The surface this nanobody covers on bacterial methylmalonyl-CoA epimerase is built from helices, strands and loops. It combines a patch of hydrophobic and histidine side chains with several lysines and arginines. All structures and binding changes here are computed, by a model that scores predicted interfaces, and none is measured.

Target sequence: MVKKVDHIAIAVKDIEQATTFYKQLGLDVSAVEEVPDQKVRVAFIPIGETHIELVEPMSKDSPISAFLEKRGEGLHHICLETDQIDHTVEHLQEQGVRMIDKSPRTGSRQTRIAFVHPKANAGVLTELVEHPDDKQSH

Starting nanobody: QVQLQESGGGLVQAGGSLRLSCAASGSTLGDFVLTWYRQAPGKQREWVATMLGFGSKSYASSVEGRFTLSRDNAKNTVYLQMNSLKPEDTAVYYCNLYVDLADYWGQGTQVTVSS

A model of the two together, with the target as the first chain:
């Protein structure tokens, strides 16, 4: 079952500029991390049990550069945490929900993830995540 | 208006390789979902692989490790590299592009793998 919003990802042209608003709200912003495999730089802004994730392209050939050119800066996806991702994905498929991932796969930090096709949620790309240390197996 | 052109199909021996292309016109590939499907004669259409505009890729278990998605933004094209081909991979391959809140389909390209 879905437990909470895990994070909201925002595509930005410049992380330093984008963090200004969050610092003015009094929020803490993580150090910028590079993710060369995905050709992006990221920063995290914890807010309660969720976080904002700012994503900036490292280079002009980054997929985020193409996104920014087409859509501009803004919301990229939302991520919802479930404690039973296999059941959640199977149930959504049984209900006829259009899925990008037909079964969960490995995400970052040993998570398991699955993407829901944006047509299922008003054009919003939705990620499902299960964290490894919060699993209820029974 | 958005149009898709698949190419790269053909006849290949088992164990061989082909690279399929799905080229889009009428929209740029920046915020999209591109999905490859295949359909063998007398069979239901089968999901093969999906690429998100953000770079995430997923594969059906029957092709994982053998098929690889890539993209060329300058050519507005997504590729499906198919290695270690088996006769079971014989099918018409279709690309579907979800962009600007709508689905678009190509006409398909035939892949035939002989033993």
């Amino acid at each position: 079952m879905v437990k909470k919003v895990d994070h909201i990802a925002i595509a930005v042209k410049d992380i330093e500029q984008a963090t200004t608003f969050y610092k003015q709200l009094g929020l803490d912003v993580s150090a910028v991390e590079e993710v060369p495999d995905q050709k992006v730089r990221v920063a995290f802004i914890p807010i309660g049990e969720t976080h904002i994730e700012l994503v900036e392209p490292m280079s002009k050939d980054s997929p985020i550069s193409a996104f920014l050119e087409k859509r501009g800066e803004g919301l990229h996806h939302i991520c919802l945490e479930t404690d039973q991702i296999d059941h959640t994905v199977e149930h959504l498929q049984e209900q006829g929900v259009r899925m990008i991932d037909k079964s969960p796969r490995t995400g970052s930090r040993q998570t398991r993830i699955a993407f829901v096709h944006p047509k299922a949620n008003a054009g919003v790309l939705t990620e499902l995540v299960e964290h490894p240390d919060d699993k209820q197996s029974h | 208006q958005v149009q898709l052109q698949e190419s790269g199909g053909g006849l290949v021996q088992a164990g061989g390789s082909l690279r399929l292309s799905c080229a889009a016109s009428g929209s740029t590939l920046g915020d999209f979902v591109l999905t490859w499907y295949r359909q063998a004669p007398g069979k239901q259409r089968e999901w093969v692989a999906t690429m998100l505009g953000f770079g995430s890729k997923s594969y059906a278990s029957s092709v994982e490790g053998r098929f690889t998605l890539s993209r060329d933004n300058a050519k507005n094209t997504v590729y499906l590299q198919m290695n270690s081909l088996k006769p079971e991979d014989t099918a018409v391959y279709y690309c579907n592009l979800y962009v600007d809140l709508a689905d678009y389909w190509g006409q398909g390209t035939q892949v035939t793998v002989s033993s």

Numbering is sequential along each chain rather than by an antibody scheme. Initially, CDR1 lies against the target helix carrying Phe67, Lys70 and Arg71, CDR2 covers target Ile100, Phe115 and Leu125, and CDR3 reaches target Arg98 and Lys119. Every change is in the binder, and each mutant is compared with the baseline, the best design so far.

Changing Leu52 to Ile in CDR2 improves predicted binding. Both side chains rest against target Ile100, Phe115 and Leu125, so the contacts alone don't explain the gain. Branching closer to the backbone may fit this hydrophobic patch better. Ile52 joins the baseline.

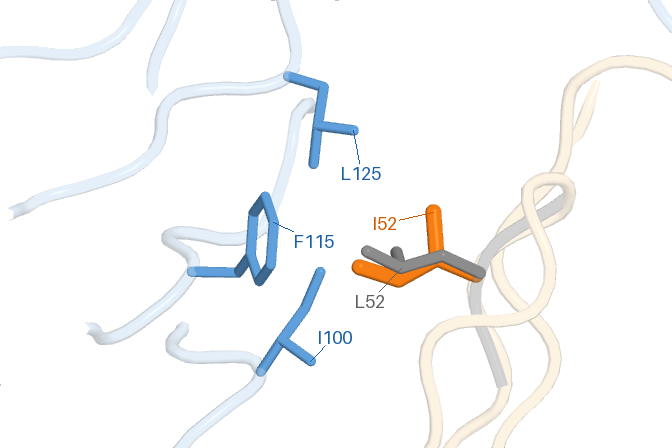
Leu52 to Ile, with the old side chain gray, the new one orange, and target Ile100, Phe115 and Leu125 blue. Throughout, dashed lines are the polar contacts of just the one model drawn; a bond that most other predictions lack is treated as absent in the text.

With Asp31 to Phe in CDR1, predicted binding is sharply reduced. The aspartate lies against target Phe67 and Arg71 and forms a salt bridge with the arginine. A phenyl ring cannot replace that charge pairing, which may be why this mutant has no reliable modelled position on the target. Asp31 stays.

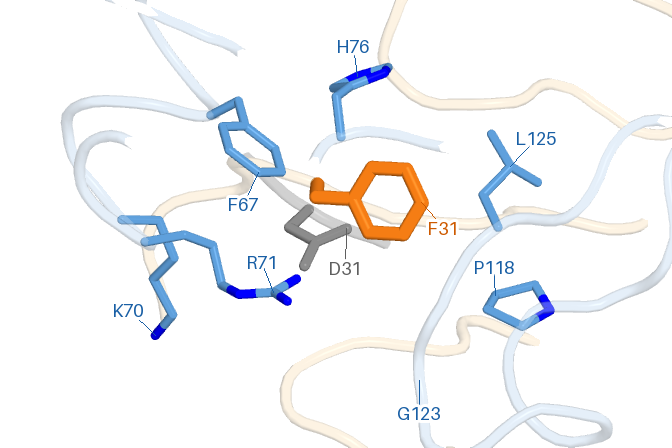
Asp31 to Phe, with target Phe67, Arg71, Pro118 and Leu125.

Next door, Gly30 to Leu greatly reduces predicted binding. The glycine only grazes target Ala66, Phe67 and Lys70, and the mutant cannot be placed confidently. There may be little room beside the helix, or the loop may need glycine's backbone freedom. The change is dropped.

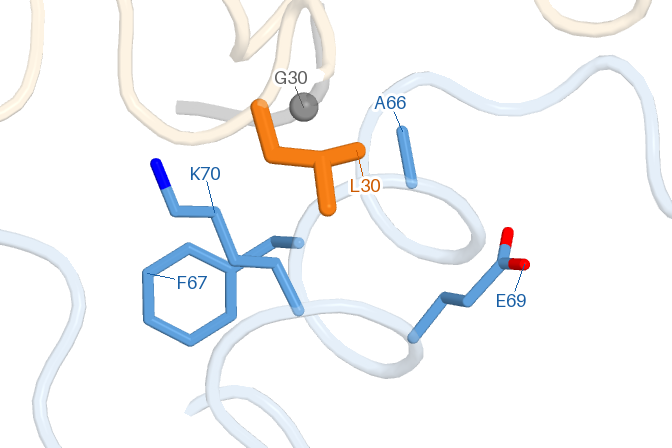
Gly30 to Leu beside target Ala66, Phe67, Glu69 and Lys70.

Ser58 to Thr in CDR2 gives improved predicted binding. Threonine keeps serine's hydrogen bond to target Asp101 and adds packing against target Ile100. Its extra methyl group plausibly suits a spot where polar and hydrophobic residues adjoin. Thr58 is carried forward with Ile52.

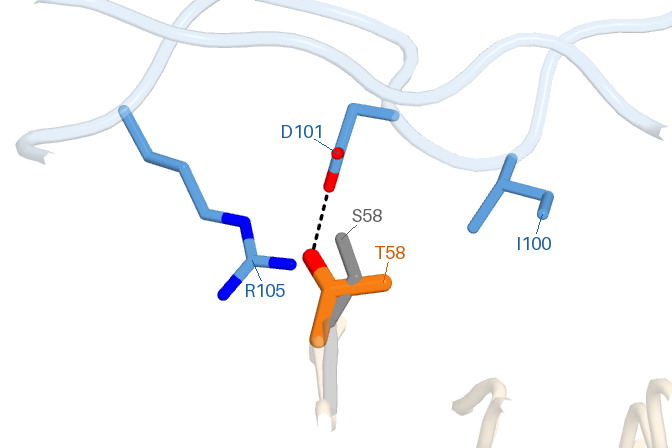
Ser58 to Thr, with target Ile100, Asp101 and Arg105.

The next mutant combines Val33 to Ile in CDR1 with Ile52 to Met and Gly53 to Ser in CDR2, and predicted binding is much reduced. Position 33 still meets target Ile100, His117 and Pro118, position 52 keeps its hydrophobic partners, and position 53 still brushes target Pro63. However, binder Thr58 loses its hydrogen bond to target Asp101. The altered side chains may shift CDR2, but no single change can be blamed, and none is kept.

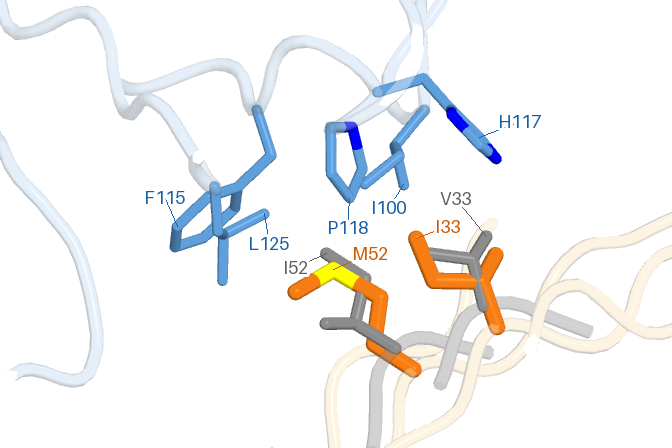
Val33 to Ile and Ile52 to Met, with target Ile100, Phe115, His117, Pro118 and Leu125.

Asp31 to Gly, Ser56 to Asp and Tyr98 to Lys, one in each CDR, together reduce predicted binding severely. In the baseline, these positions supply the salt bridge to target Arg71, a hydrogen bond to target Arg105, and packing against target His117, Pro118 and Lys119. The mutant yields no trustworthy complex, so repulsion between the new lysine and target Lys119 is only one possible cause. The baseline stands.

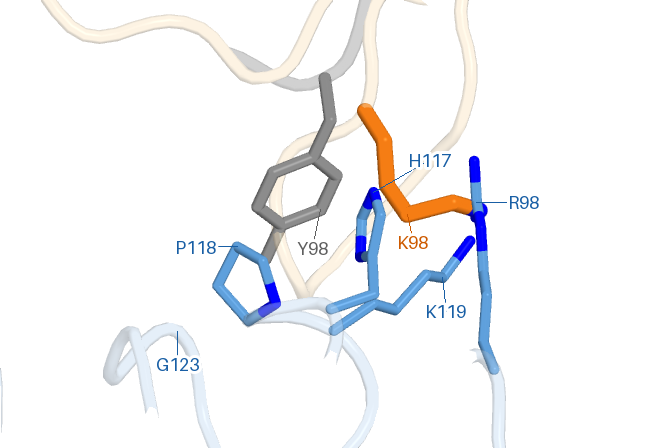
Tyr98 to Lys, laid onto the baseline's pose, with target Arg98, His117, Pro118 and Lys119.

Gly53 to Phe in CDR2 leaves predicted binding essentially unchanged. Where glycine skims target Pro63, the ring reaches target Phe67, His76 and Leu125, and binder Asp31 gains a salt bridge to target Lys70. Why the added contacts bring no clear benefit isn't evident. The baseline keeps Gly53.

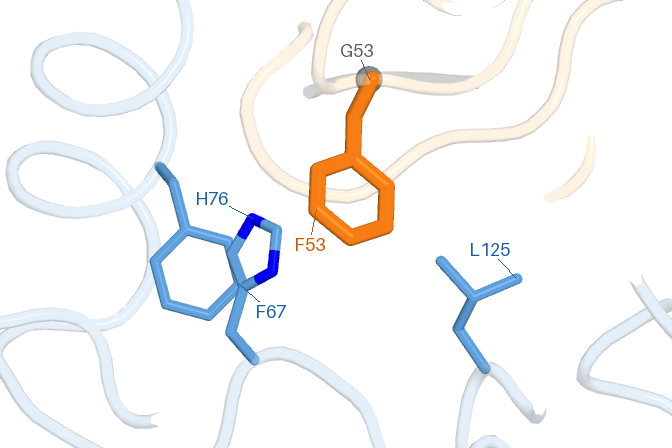
Gly53 to Phe, with target Phe67, His76 and Leu125.

Asp31 to Phe, now on the baseline containing Thr58, again strongly reduces predicted binding. The charge that pairs with target Arg71 is gone, and no dependable binding geometry emerges. Thr58 evidently does not rescue the change, which is discarded.

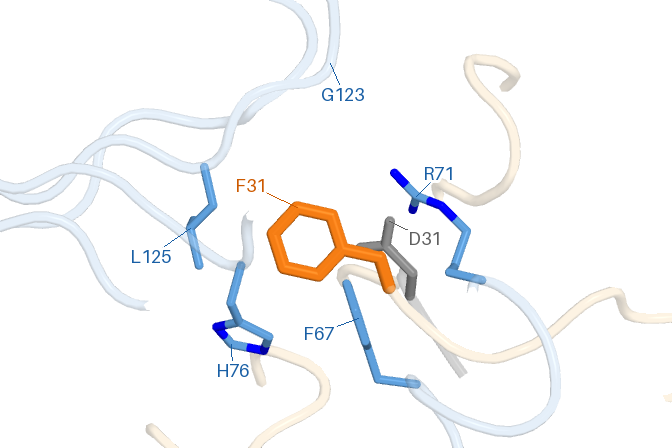
Asp31 to Phe, with target Phe67, Arg71, His76 and Leu125.

When Ile52 to Leu and Phe54 to Gln in CDR2 are joined by Asp100 to Glu in CDR3, predicted binding is heavily reduced. This undoes the earlier gain at 52, removes a ring that contacts target His76, Phe115 and Leu125, and lengthens the acid paired with target Lys70. Polar glutamine seems a poor match for that largely nonpolar patch, but the mutant's placement is uncertain and the effects can't be separated. None is adopted.

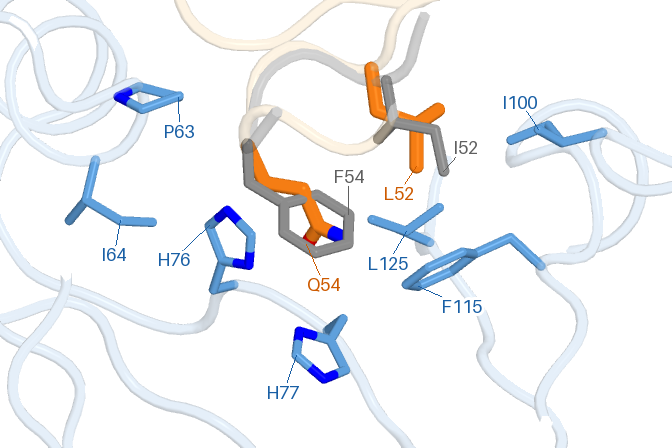
Phe54 to Gln and Ile52 to Leu, with target His76, Ile100, Phe115 and Leu125.

For Gly30 to Ile in CDR1, predicted binding is greatly reduced. Glycine lightly touches target Pro63, Ala66, Phe67 and Lys70, while isoleucine, like leucine, leaves no convincing complex. Both results suggest that this position tolerates bulk poorly, and Gly30 remains.

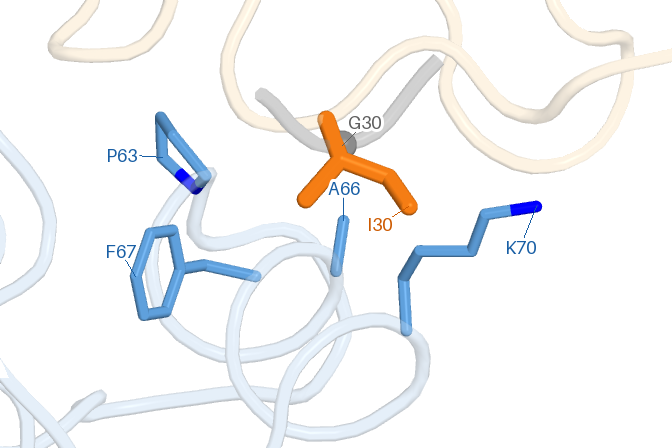
Gly30 to Ile beside target Pro63, Ala66, Phe67 and Lys70.

Combining Asp31 to Phe in CDR1 with Gly53 to Phe and Lys57 to Thr in CDR2 improves predicted binding. Phe31 gives up the salt bridge but stays against target Phe67 and Arg71 and extends to target Pro118 and Leu125. Phe53 meets target Phe67, His76 and Leu125. Thr57 makes a backbone hydrogen bond to target Arg105, which the lysine hardly touched. Meanwhile, target Lys70 loses its polar links to binder Ser27 and Asp100 and gains packing from binder Thr28.

Alone, Phe31 is very unfavorable and Phe53 is neutral, so context matters. The rings share target partners and may form a hydrophobic cluster, while removing Lys57 may ease repulsion near target Arg105. Thr57 is never tested alone, so the credit belongs to the set, which enters the baseline.

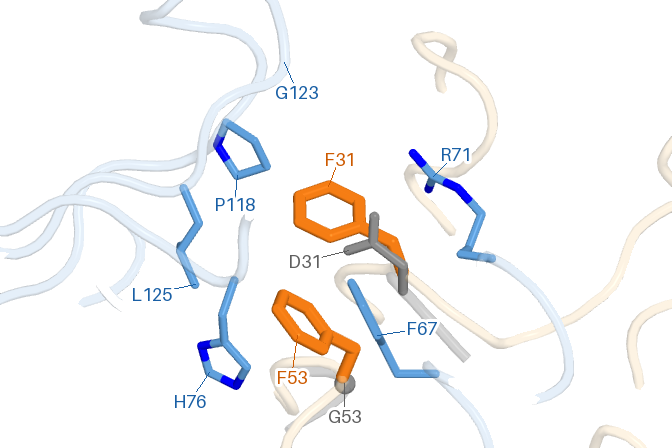
Asp31 to Phe and Gly53 to Phe, with target Phe67, Arg71, His76, Pro118 and Leu125.

Leu29 to Ala in CDR1 reduces predicted binding by a wide margin. The leucine makes only glancing contact with target Ala66 and Lys70, and alanine still grazes the lysine. Yet binder Phe31 loses its packing with target Phe67, Arg71 and Pro118, which suggests that Leu29 supports the loop's shape. New contacts from binder Phe32 to target Pro118 and binder Thr58 to target Ile100 don't compensate, so Leu29 is retained.

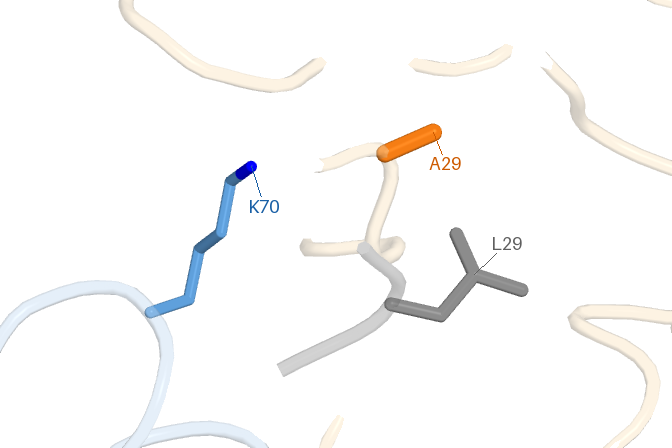
Leu29 to Ala near target Lys70, with the old binder laid onto the new pose.

With Ile52 to Met in CDR2, plus Leu101 to Pro and Asp103 to Gly in CDR3, predicted binding is drastically reduced. Glycine cannot make Asp103's salt bridges to target Arg98 and Lys119. Proline may distort the loop where Leu101 skirts target Ala122 and Gly123, and methionine may fit the hydrophobic patch less well. Without a reliable structure these remain guesses, and the baseline holds.

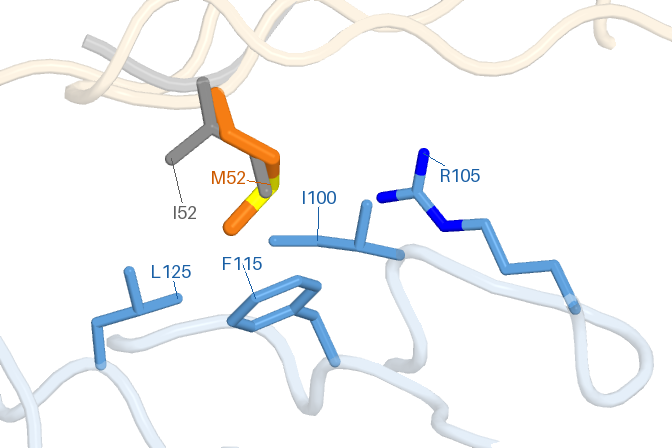
Ile52 to Met, laid onto the baseline's pose, with target Ile100, Arg105, Phe115 and Leu125.

A mutant carrying Phe31 to Asp, Phe53 to Ser and, in CDR3, Val99 to Leu has much reduced predicted binding. Asp31 recovers the salt bridge to target Arg71, but neither it nor Ser53 reaches target Leu125. Binder Phe54 also trades target Phe115 and Leu125 for Ile64. Position 99 goes from no steady contact to brushing target Lys70. The lost hydrophobic packing probably outweighs CDR1's added hydrogen bonds to target Phe67 and Lys70. These changes are set aside.

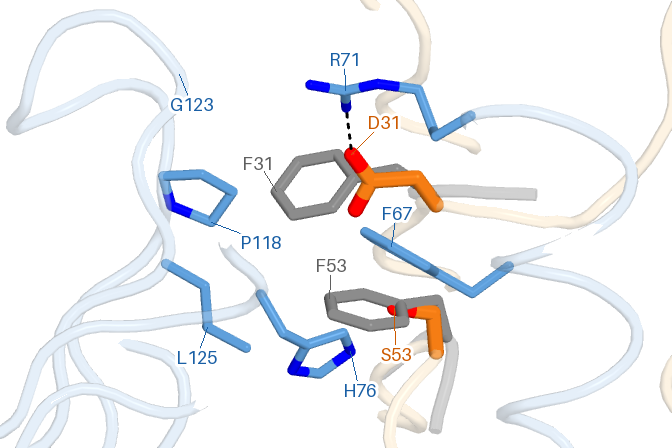
Phe31 to Asp and Phe53 to Ser, with target Phe67, Arg71, His76 and Leu125.

Within CDR2, Phe54 to Tyr, Ser56 to Ile and Thr58 to Glu together sharply reduce predicted binding. Ser56 and Thr58 hydrogen-bond to target Arg105 and Asp101 in the baseline, whereas the mutant has no well-defined placement. Isoleucine lacks a hydroxyl, glutamate may repel target Asp101, and tyrosine adds polarity near target Phe115. Any of these could contribute, and none is carried forward.

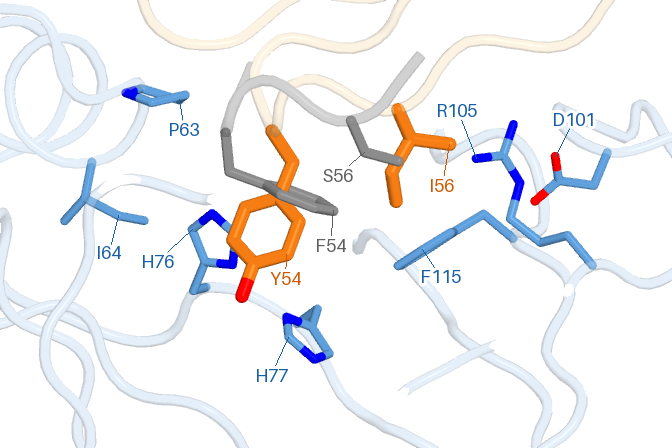
Phe54 to Tyr and Ser56 to Ile, with target His76, Asp101, Arg105 and Phe115.

Phe54 to Tyr by itself leaves predicted binding strongly reduced. The ring still lies against target His76, Phe115 and Leu125, but binder Phe31 loses target Leu125. Target Lys70 exchanges packing with binder Thr28 for polar links to binder Ser27 and Asp100. The hydroxyl may be awkward to bury and nudge the neighboring loop, though the contacts only partly explain so large an effect. Phe54 stays.

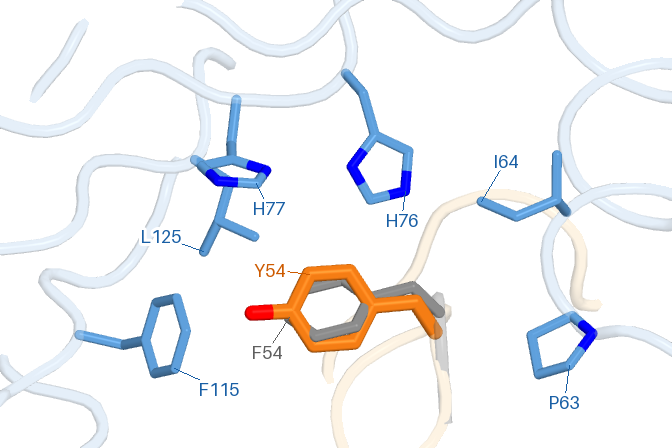
Phe54 to Tyr, with target Ile64, His76, Phe115 and Leu125.

The best design overall carries Asp31 to Phe, Leu52 to Ile, Gly53 to Phe, Lys57 to Thr and Ser58 to Thr. Its interface is modelled confidently, and its predicted binding is greatly improved over the start.

Final sequence: QVQLQESGGGLVQAGGSLRLSCAASGSTLGFFVLTWYRQAPGKQREWVATMIFFGSTTYASSVEGRFTLSRDNAKNTVYLQMNSLKPEDTAVYYCNLYVDLADYWGQGTQVTVSS

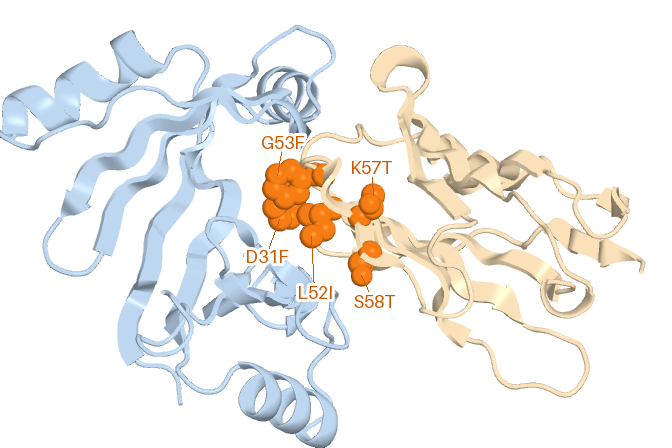
The final complex, with the target pale blue, the binder pale orange, and side chains that differ from the start as orange spheres.

Against this target, the predictions favor a hydrophobic center on the binder: Ile52 over target Ile100, Phe115 and Leu125, and phenylalanines at 31, 53 and 54 around target Phe67, His76 and Leu125. Phe31 and Phe53 show a benefit only as a set with Thr57. Binder Val33 and Tyr98 cover target His117 and Pro118, although neither is changed alone.

Around that center, the favored design has small polar residues at binder positions 56 to 58, facing target Arg105 and Asp101, and an acid at 103 for target Arg98 and Lys119. The predictions argue against bulk at binder position 30, trimming Leu29 to alanine, adding a hydroxyl to Phe54, or introducing Phe31 on its own.